Reading mutations at a nanobody interface

The target is a CH-like domain-containing protein from the obscura group.

Target sequence: MANYFLYPEEQESLNSWLLEWNIELDHRTRNQFRDALPVARLVDRLHTNLVDLSVYKVSTSVAGMQDNWKMFKIRVLKSLKIDLSDMDVEQLALGTSGAIEQLLFCIKYTQHERL

Starting nanobody, numbered sequentially rather than by an antibody scheme: EVQLVESGGGLVQPGGSLRLSCTASGMTFNGYFMGWYRQAPGNQRELAATIFGFSITIYADSVKGRFTISRDKNTVYLQMNSLKPEDTAVYYCHLSRLVSKDYYEDYWGQGTQVTVSS

The two are predicted to dock like this:
């Protein structure tokens, strides 16, 4: 079972970076990040021409959210070299504690390390 | 002081397997990316694989599907399957940890030779 958590300094760094993009990730907003679309919008702002937002359909079901995450994985995360397992995709769509924070921290890391 | 101790390199035939390990000491357990870079003679050092926390992984395209990185506490493992002559390189354990908002410290092992040859 994946163990998703950020330590305080990681969480502070992530929150500060997200605020630079006018994104708040907290108990009010967290449920929105069960779907890939908010993350796809962020990456679209980070990288010109990497993301085609038109391929993502708003979904209220776990299955639809998983489909969006699989599409995001193939179309976007592959270019960032980030590898999500099928379990990671499922846990993101379920809103599992820490999953979105770890993914966003990895995306942040790719911006500084140019992997 | 942070130290990275690597092991597991060697000589293997094409199609063979090796498992690298690297243990970090002298630091707190968490808050870092840990994995391997590799360098063949005459080339620049390049990422092979790294893992953040215990689950999210990053692989170079050239090794994806053949190499698997995993972590247990302060030790990371790189299982290298279906090895090719092109994988011949010195493999360096690498640790990158956040020390302030956007500043990472990088630590390197001494390197272990992997040679894939008939």
């Amino acid at each position: 079972m994946a163990n998703y958590f950020l330590y305080p300094e990681e969480q502070e760094s992530l929150n500060s970076w997200l605020l630079e993009w006018n994104i708040e990730l907290d108990h009010r907003t967290r449920n929105q990040f069960r779907d890939a679309l908010p993350v796809a919008r962020l990456v679209d702002r980070l990288h010109t021409n990497l993301v085609d937002l038109s391929v993502y359909k708003v979904s209220t079901s776990v299955a639809g959210m998983q489909d969006n995450w699989k599409m995001f994985k193939i179309r976007v995360l592959k270019s960032l070299k980030i590898d999500l397992s099928d379990m990671d995709v499922e846990q993101l769509a379920l809103g599992t504690s820490g999953a979105i924070e770890q993914l966003l921290f990895c995306i942040k890391y790719t911006q500084h390390e140019r992997l | 002081e942070v130290q990275l101790v690597e092991s597991g390199g060697g000589l293997v035939q094409p199609g063979g397997s090796l498992r690298l390990s690297c243990t970090a000491s002298g630091m707190t357990f968490n808050g870092y990316f840990m994995g391997w870079y590799r360098q063949a003679p005459g080339n620049q050092r390049e990422l092979a694989a790294t893992i953040f926390g215990f689950s999210i992984t990053i692989y170079a395209d050239s090794v994806k599907g053949r190499f698997t990185i995993s972590r247990d506490k302060n030790t990371v493992y790189l299982q290298m399957n279906s090895l090719k002559p092109e994988d011949t390189a010195v493999y360096y354990c690498h640790l990158s940890r956040l020390v302030s908002k956007d500043y990472y410290e990088d630590y390197w092992g001494q390197g272990t030779q992997v040679t894939v040859s008939s």

All structures and binding outcomes here are computed predictions, and none has been measured.

Problem. Round 1 makes the mutations Phe52→His and Ile58→Val in the nanobody's CDR2. How does this compare with the starting design, the first template?

Solution. The pair is predicted to be neutral and is not kept. His52 still rests against target Phe105 and Cys106, and trades contact with Leu6 for hydrogen bonds to Glu10 and Gln102. Val58, like isoleucine, reaches target Lys81, Ile82 and Leu115. The polar gains may simply offset the lost packing.

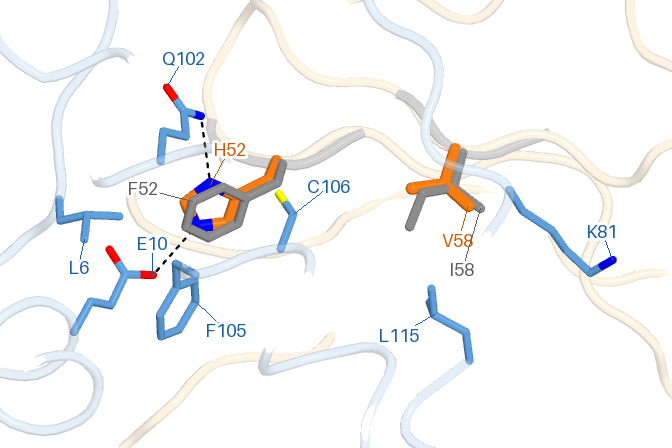
Phe52→His and Ile58→Val, with old side chains gray, new ones orange, and target residues including Glu10, Lys81 and Gln102 blue. In every panel, a dashed line is a polar contact in that particular model; the discussion ignores those that don't recur across predictions.

Problem. What does Phe52→Ser do alone in round 2?

Solution. It comes out ahead in the prediction and becomes the template. Serine gives up the ring's broad packing and only grazes target Cys106, but binder Phe54 now meets target Tyr4 and Leu6, and the backbone of binder Asn30 bonds to target Glu10. A smaller residue may let the neighbouring loops settle differently.

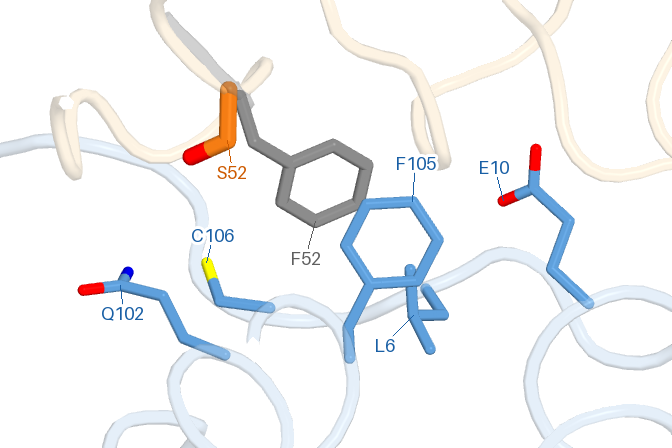
Phe52→Ser beside target Leu6, Glu10, Gln102, Phe105 and Cys106.

Problem. Round 3 pairs Tyr59→Asn in CDR2 with Lys101→Asn in CDR3. What follows?

Solution. The variant is a poorer predicted binder. Asn59 gains hydrogen bonds to target Lys81 and Asp83, and Asn101 to target Ser13 and Ser16. However, the long lysine's packing against target Trp17 and salt bridge to Glu20 disappear, as do CDR1's backbone bonds to target Glu10. New hydrogen bonds apparently need not repay what they displace.

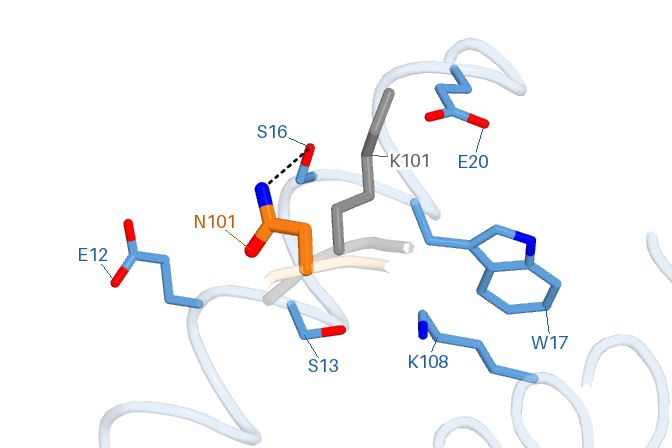
Lys101→Asn near target Ser13, Ser16, Trp17 and Glu20.

Problem. How does round 4 fare, with Asn30→Leu in CDR1, Thr57→Tyr in CDR2 and His94→Met in CDR3?

Solution. It underperforms badly in silico, and no reliable complex emerges. In the template, Asn30 hydrogen-bonds to the backbone of target Phe5, which a leucine side chain cannot do. Thr57 pairs backbones with target Asp83, and His94 brushes target Tyr109. No single mutation can be blamed.

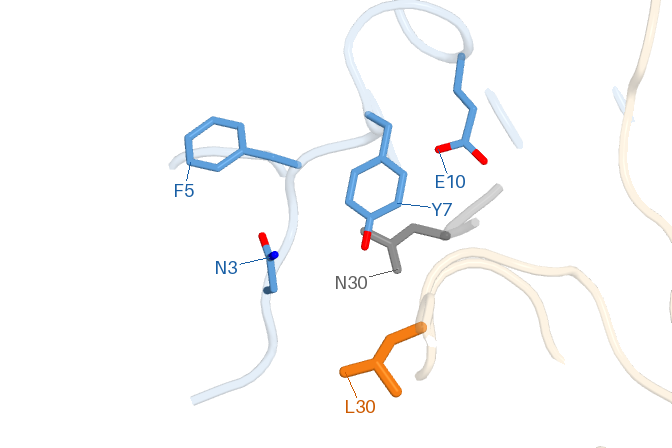
Asn30→Leu, overlaid on the template's pose, with target Asn3, Phe5, Tyr7 and Glu10.

Problem. Round 5 brings Lys101→Leu and Tyr104→Leu into CDR3. What is the effect?

Solution. The pair is predicted to be strongly deleterious, and the binder's placement becomes uncertain. Leucine cannot reproduce Lys101's salt bridge with target Glu20, and it lacks the flat ring Tyr104 lays against target Tyr109 and His112. Either loss could matter.

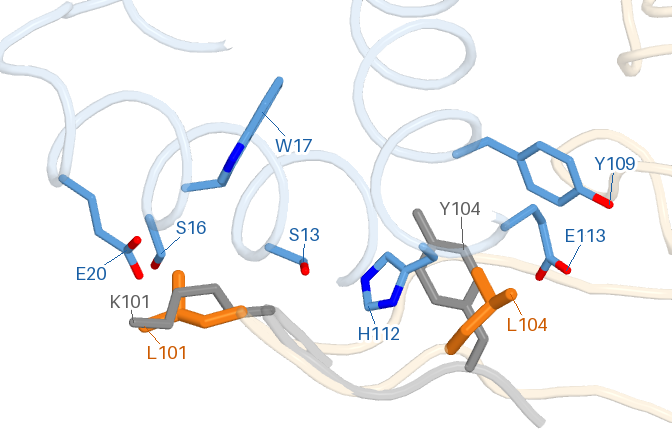
Lys101→Leu and Tyr104→Leu with target Trp17, Glu20, Tyr109 and His112.

Problem. What happens in round 6, with Asn30→Ile and Tyr32→Ile in CDR1 and Leu98→Thr in CDR3?

Solution. The design falls far behind in the prediction, without a trustworthy pose. The template's Leu98 lies against target Glu10, Ser13 and Phe105, a patch that the shorter, more polar threonine may cover poorly. Asn30's hydrogen-bonding amide also goes, along with the Tyr32 ring that skims target Phe105.

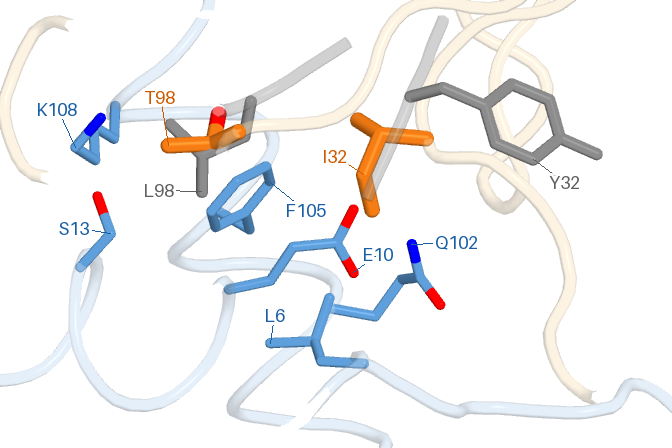
Leu98→Thr and Tyr32→Ile near target Glu10, Ser13 and Phe105.

Problem. Round 7 combines Tyr32→Lys in CDR1 with Ser96→Asn in CDR3. Where does it land?

Solution. It is a much poorer predicted binder, with no dependable structure to inspect. Ser96 sits against target Tyr109 in the template, so asparagine may crowd that spot. Lysine might also bring a charge close to the target's nonpolar Phe105.

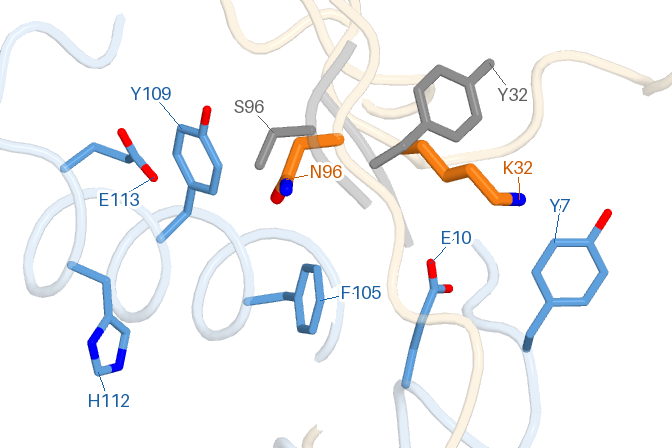
Tyr32→Lys and Ser96→Asn with target Tyr7, Glu10, Phe105 and Tyr109.

Problem. Round 8 changes each CDR, through Phe33→Trp, Ile58→Asn and Leu98→Ile. What results?

Solution. The variant underperforms heavily in silico and cannot be placed with confidence. All three original residues make hydrophobic contacts: Phe33 with target Phe105, Cys106 and Tyr109, Ile58 with target Ile82 and Leu115, and Leu98 with target Phe105. Added bulk, polarity or altered branching could each spoil that fit.

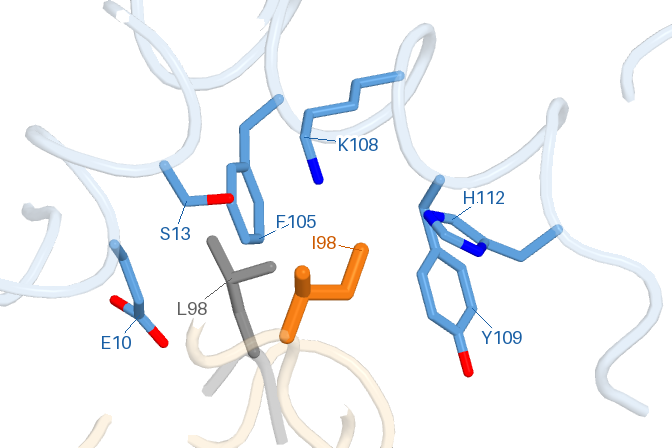
Leu98→Ile beside target Glu10, Ser13, Phe105 and Lys108.

Problem. What does Arg97→Val, the lone CDR3 mutation of round 9, do?

Solution. It is predicted to be highly deleterious. Neither residue holds a steady contact with the target, so direct interactions do not explain this. Elsewhere, CDR2 gains some contacts, but CDR1 loses its backbone bonds to target Glu10 and binder Phe54 leaves target Tyr4. Arginine may support the arrangement of the loops.

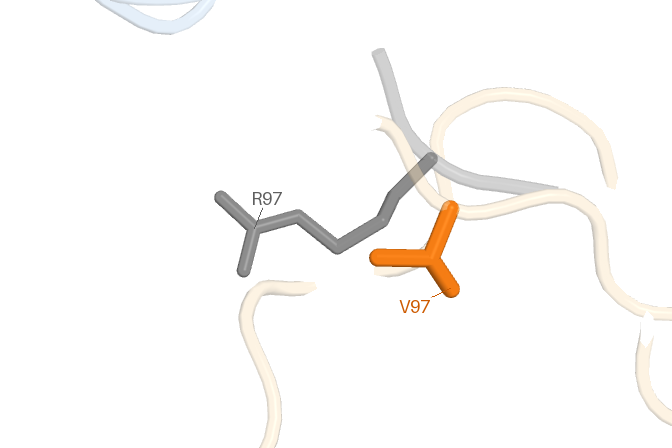
Arg97→Val, with no target residue close enough to draw.

Problem. Round 10 makes Thr28→Asp and Asn30→Ser in CDR1, with Phe54→Gly in CDR2. How does it compare?

Solution. It outperforms the template in silico and replaces it. Gly54 surrenders packing on target Tyr4, Phe5 and Leu6, but bonds through its backbone to target Gln102. Ser30 loses asparagine's hydrogen bonds, while the backbones of Asp28 and binder Gly31 bond to target Tyr7. Binder Tyr37 and Thr50 also engage target Tyr109. This suggests the nanobody reseats itself, though no one mutation can take the credit.

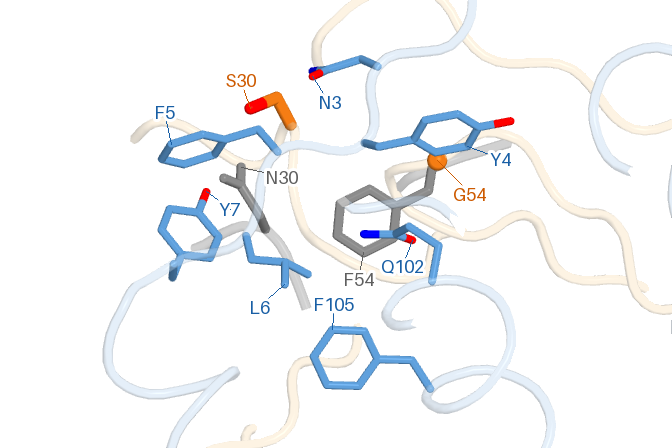
Phe54→Gly and Asn30→Ser with target Tyr4, Phe5, Leu6, Tyr7 and Gln102.

Problem. What comes of round 11, with Tyr32→Lys in CDR1 plus Leu98→Ile and Asp102→Ser in CDR3?

Solution. It comes out far behind in the prediction, and the contacts do not readily say why. Lys32 gains a salt bridge to target Glu10, and Ser102 removes a negative charge near target Glu20, both seemingly helpful. Against that, Ile98 exchanges target Lys108 for Glu10, and binder Gly31 and Arg97 let go of target Tyr7.

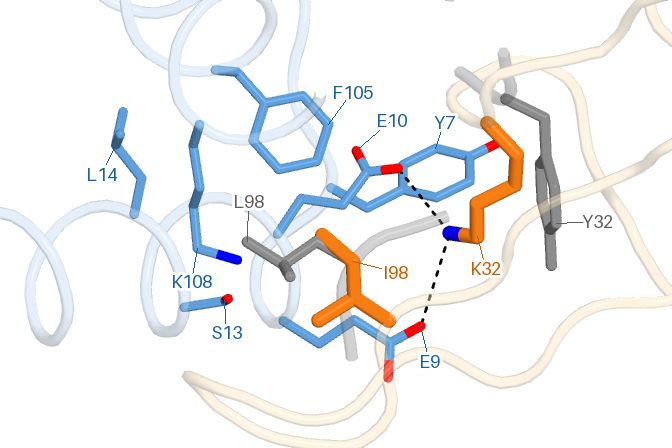
Leu98→Ile and Tyr32→Lys near target Tyr7, Glu10, Phe105 and Lys108.

Problem. Round 12 introduces Thr57→Arg in CDR2 and Lys101→Arg in CDR3. What is the outcome?

Solution. The prediction is about level, so the template stays. Arg57 preserves the backbone pairing with target Asp83, which needs no particular side chain. Arg101 loses lysine's contacts, including the salt bridge to target Glu20, and only brushes target Ser13. That bridge seems dispensable here, perhaps offset by new packing from binder Ile56, Tyr59 and Leu98.

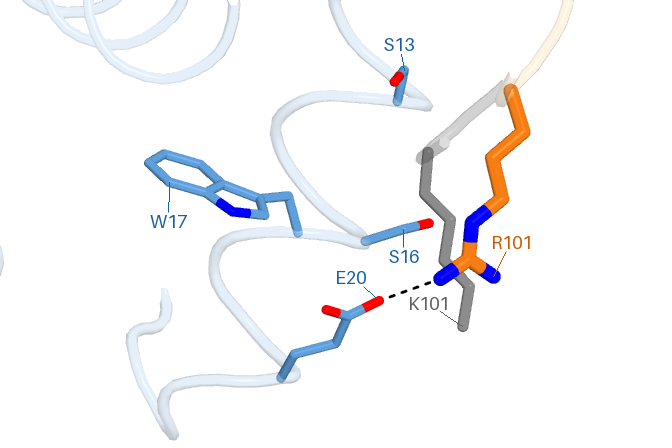
Lys101→Arg with target Ser13, Ser16, Trp17 and Glu20.

Problem. How do Phe33→Asp in CDR1 and Leu98→Asn and Val99→Ser in CDR3 fare in round 13?

Solution. They give a far poorer predicted binder with no credible pose. Phe33 and Leu98 both cover target Phe105 in the template, and burying charged or polar groups there is probably costly. Val99 has only a glancing contact, with target Ser13, to lose.

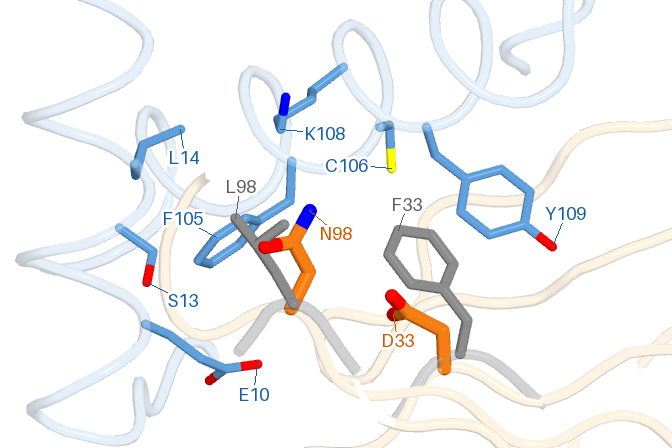
Leu98→Asn and Phe33→Asp, overlaid on the template's pose, near target Phe105, Cys106 and Tyr109.

Problem. Round 14 joins Asp28→Asn in CDR1 to Ser96→Asp in CDR3. What does the prediction say?

Solution. The variant underperforms by a wide margin in silico. Asn28 still engages target Tyr7, and Asp96 even forms a salt bridge with target Arg114. Yet binder Tyr37 loses its bond to target Glu113, and binder Ile58 shifts from target Cys106 to Tyr109. The contacts leave the cause unclear, though a carboxylate at position 96 may be hard to accommodate.

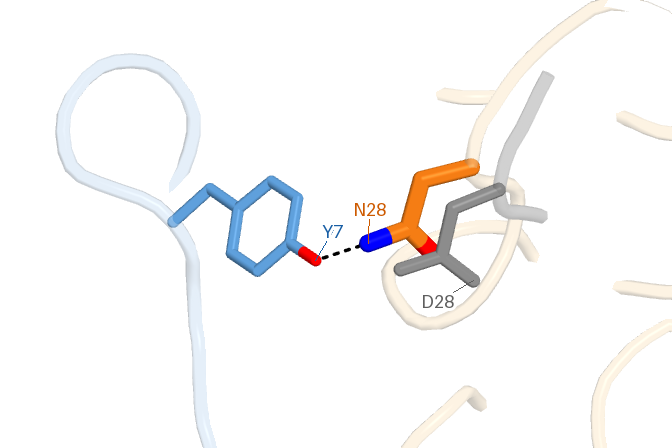
Asp28→Asn beside target Tyr7.

Problem. What about Ser96→Ala by itself, in round 15?

Solution. It is predicted to be neutral and is not carried forward. Alanine, like serine, just reaches target Tyr109. Binder Tyr104 gains packing on that ring, while binder Gly31 loses its bond to target Tyr7. Small size seems to matter more here than the hydroxyl.

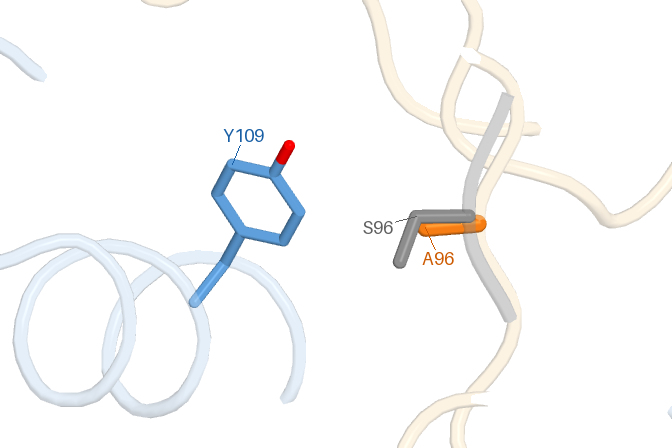
Ser96→Ala beside target Tyr109.

Problem. Round 16 makes Ser100→Gly and Asp106→Asn in CDR3. How does the design respond?

Solution. It is a better predicted binder and becomes the template. Where serine hardly meets target Ser13, Gly100 bonds to it through the backbone. Binder position 106 has no lasting contact before or after. Meanwhile, binder Asp102 swaps its like-charged neighbour, target Glu20, for a salt bridge with Lys108, and binder Tyr104 engages target Lys108 and Tyr109. Glycine's flexibility, the removed charge or both may reshape the loop.

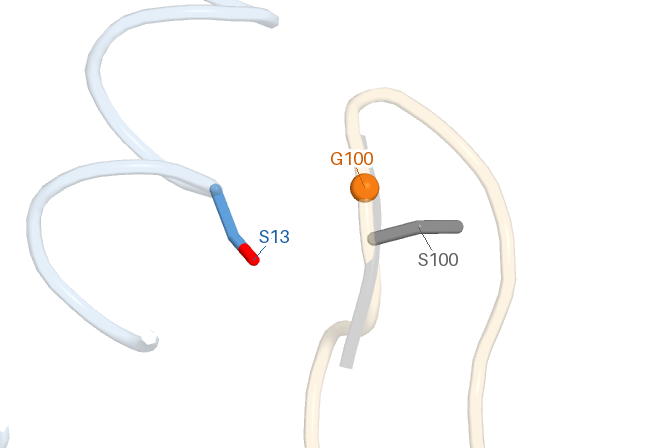
Ser100→Gly beside target Ser13.

This last template is the best design overall, far ahead of the start in the prediction and with a confidently modelled interface. It carries Thr28→Asp, Asn30→Ser, Phe52→Ser, Phe54→Gly, Ser100→Gly and Asp106→Asn.

Final sequence: EVQLVESGGGLVQPGGSLRLSCTASGMDFSGYFMGWYRQAPGNQRELAATISGGSITIYADSVKGRFTISRDKNTVYLQMNSLKPEDTAVYYCHLSRLVGKDYYENYWGQGTQVTVSS

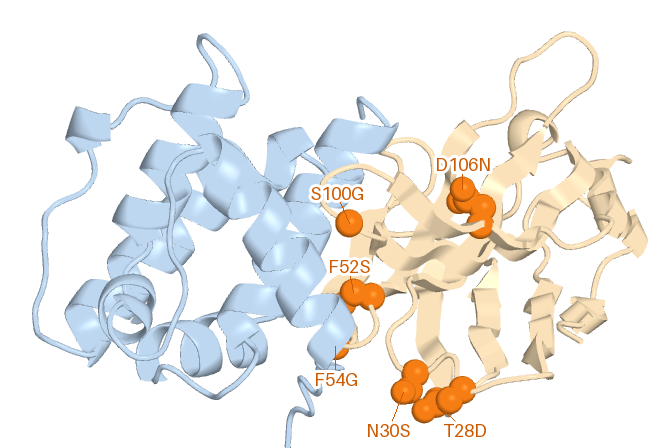
The final complex, with the target pale blue, the binder pale orange and side chains that differ from the start as orange spheres.

The predictions favor a binder that covers the target helix bearing Phe105, Cys106 and Tyr109 with hydrophobic and aromatic side chains, here Phe33, Ile56, Ile58, Leu98 and Tyr104. Polar contacts surround this core. Binder Asp61, Lys64, Arg97 and Asp102 pair with target Lys81, Asp83, Glu9 and Lys108 respectively, while the backbones of binder residues 57 and 59 bond to target Asp83 and Lys81. Binder Lys101 lies along target Trp17 and Glu20, although arginine appears tolerable.

Small loop residues are also favored: serine at binder position 52, serine or alanine at 96 and, on the evidence of combined mutations, serine at 30 and glycine at 54 and 100. The predictions argue against valine in place of Arg97. Less certainly, since these changes never come alone, they discourage replacing Tyr32, Phe33, Leu98 or Tyr104, enlarging residue 96, or putting a branched hydrophobic residue at 30. A new salt bridge does not by itself ensure better predicted binding.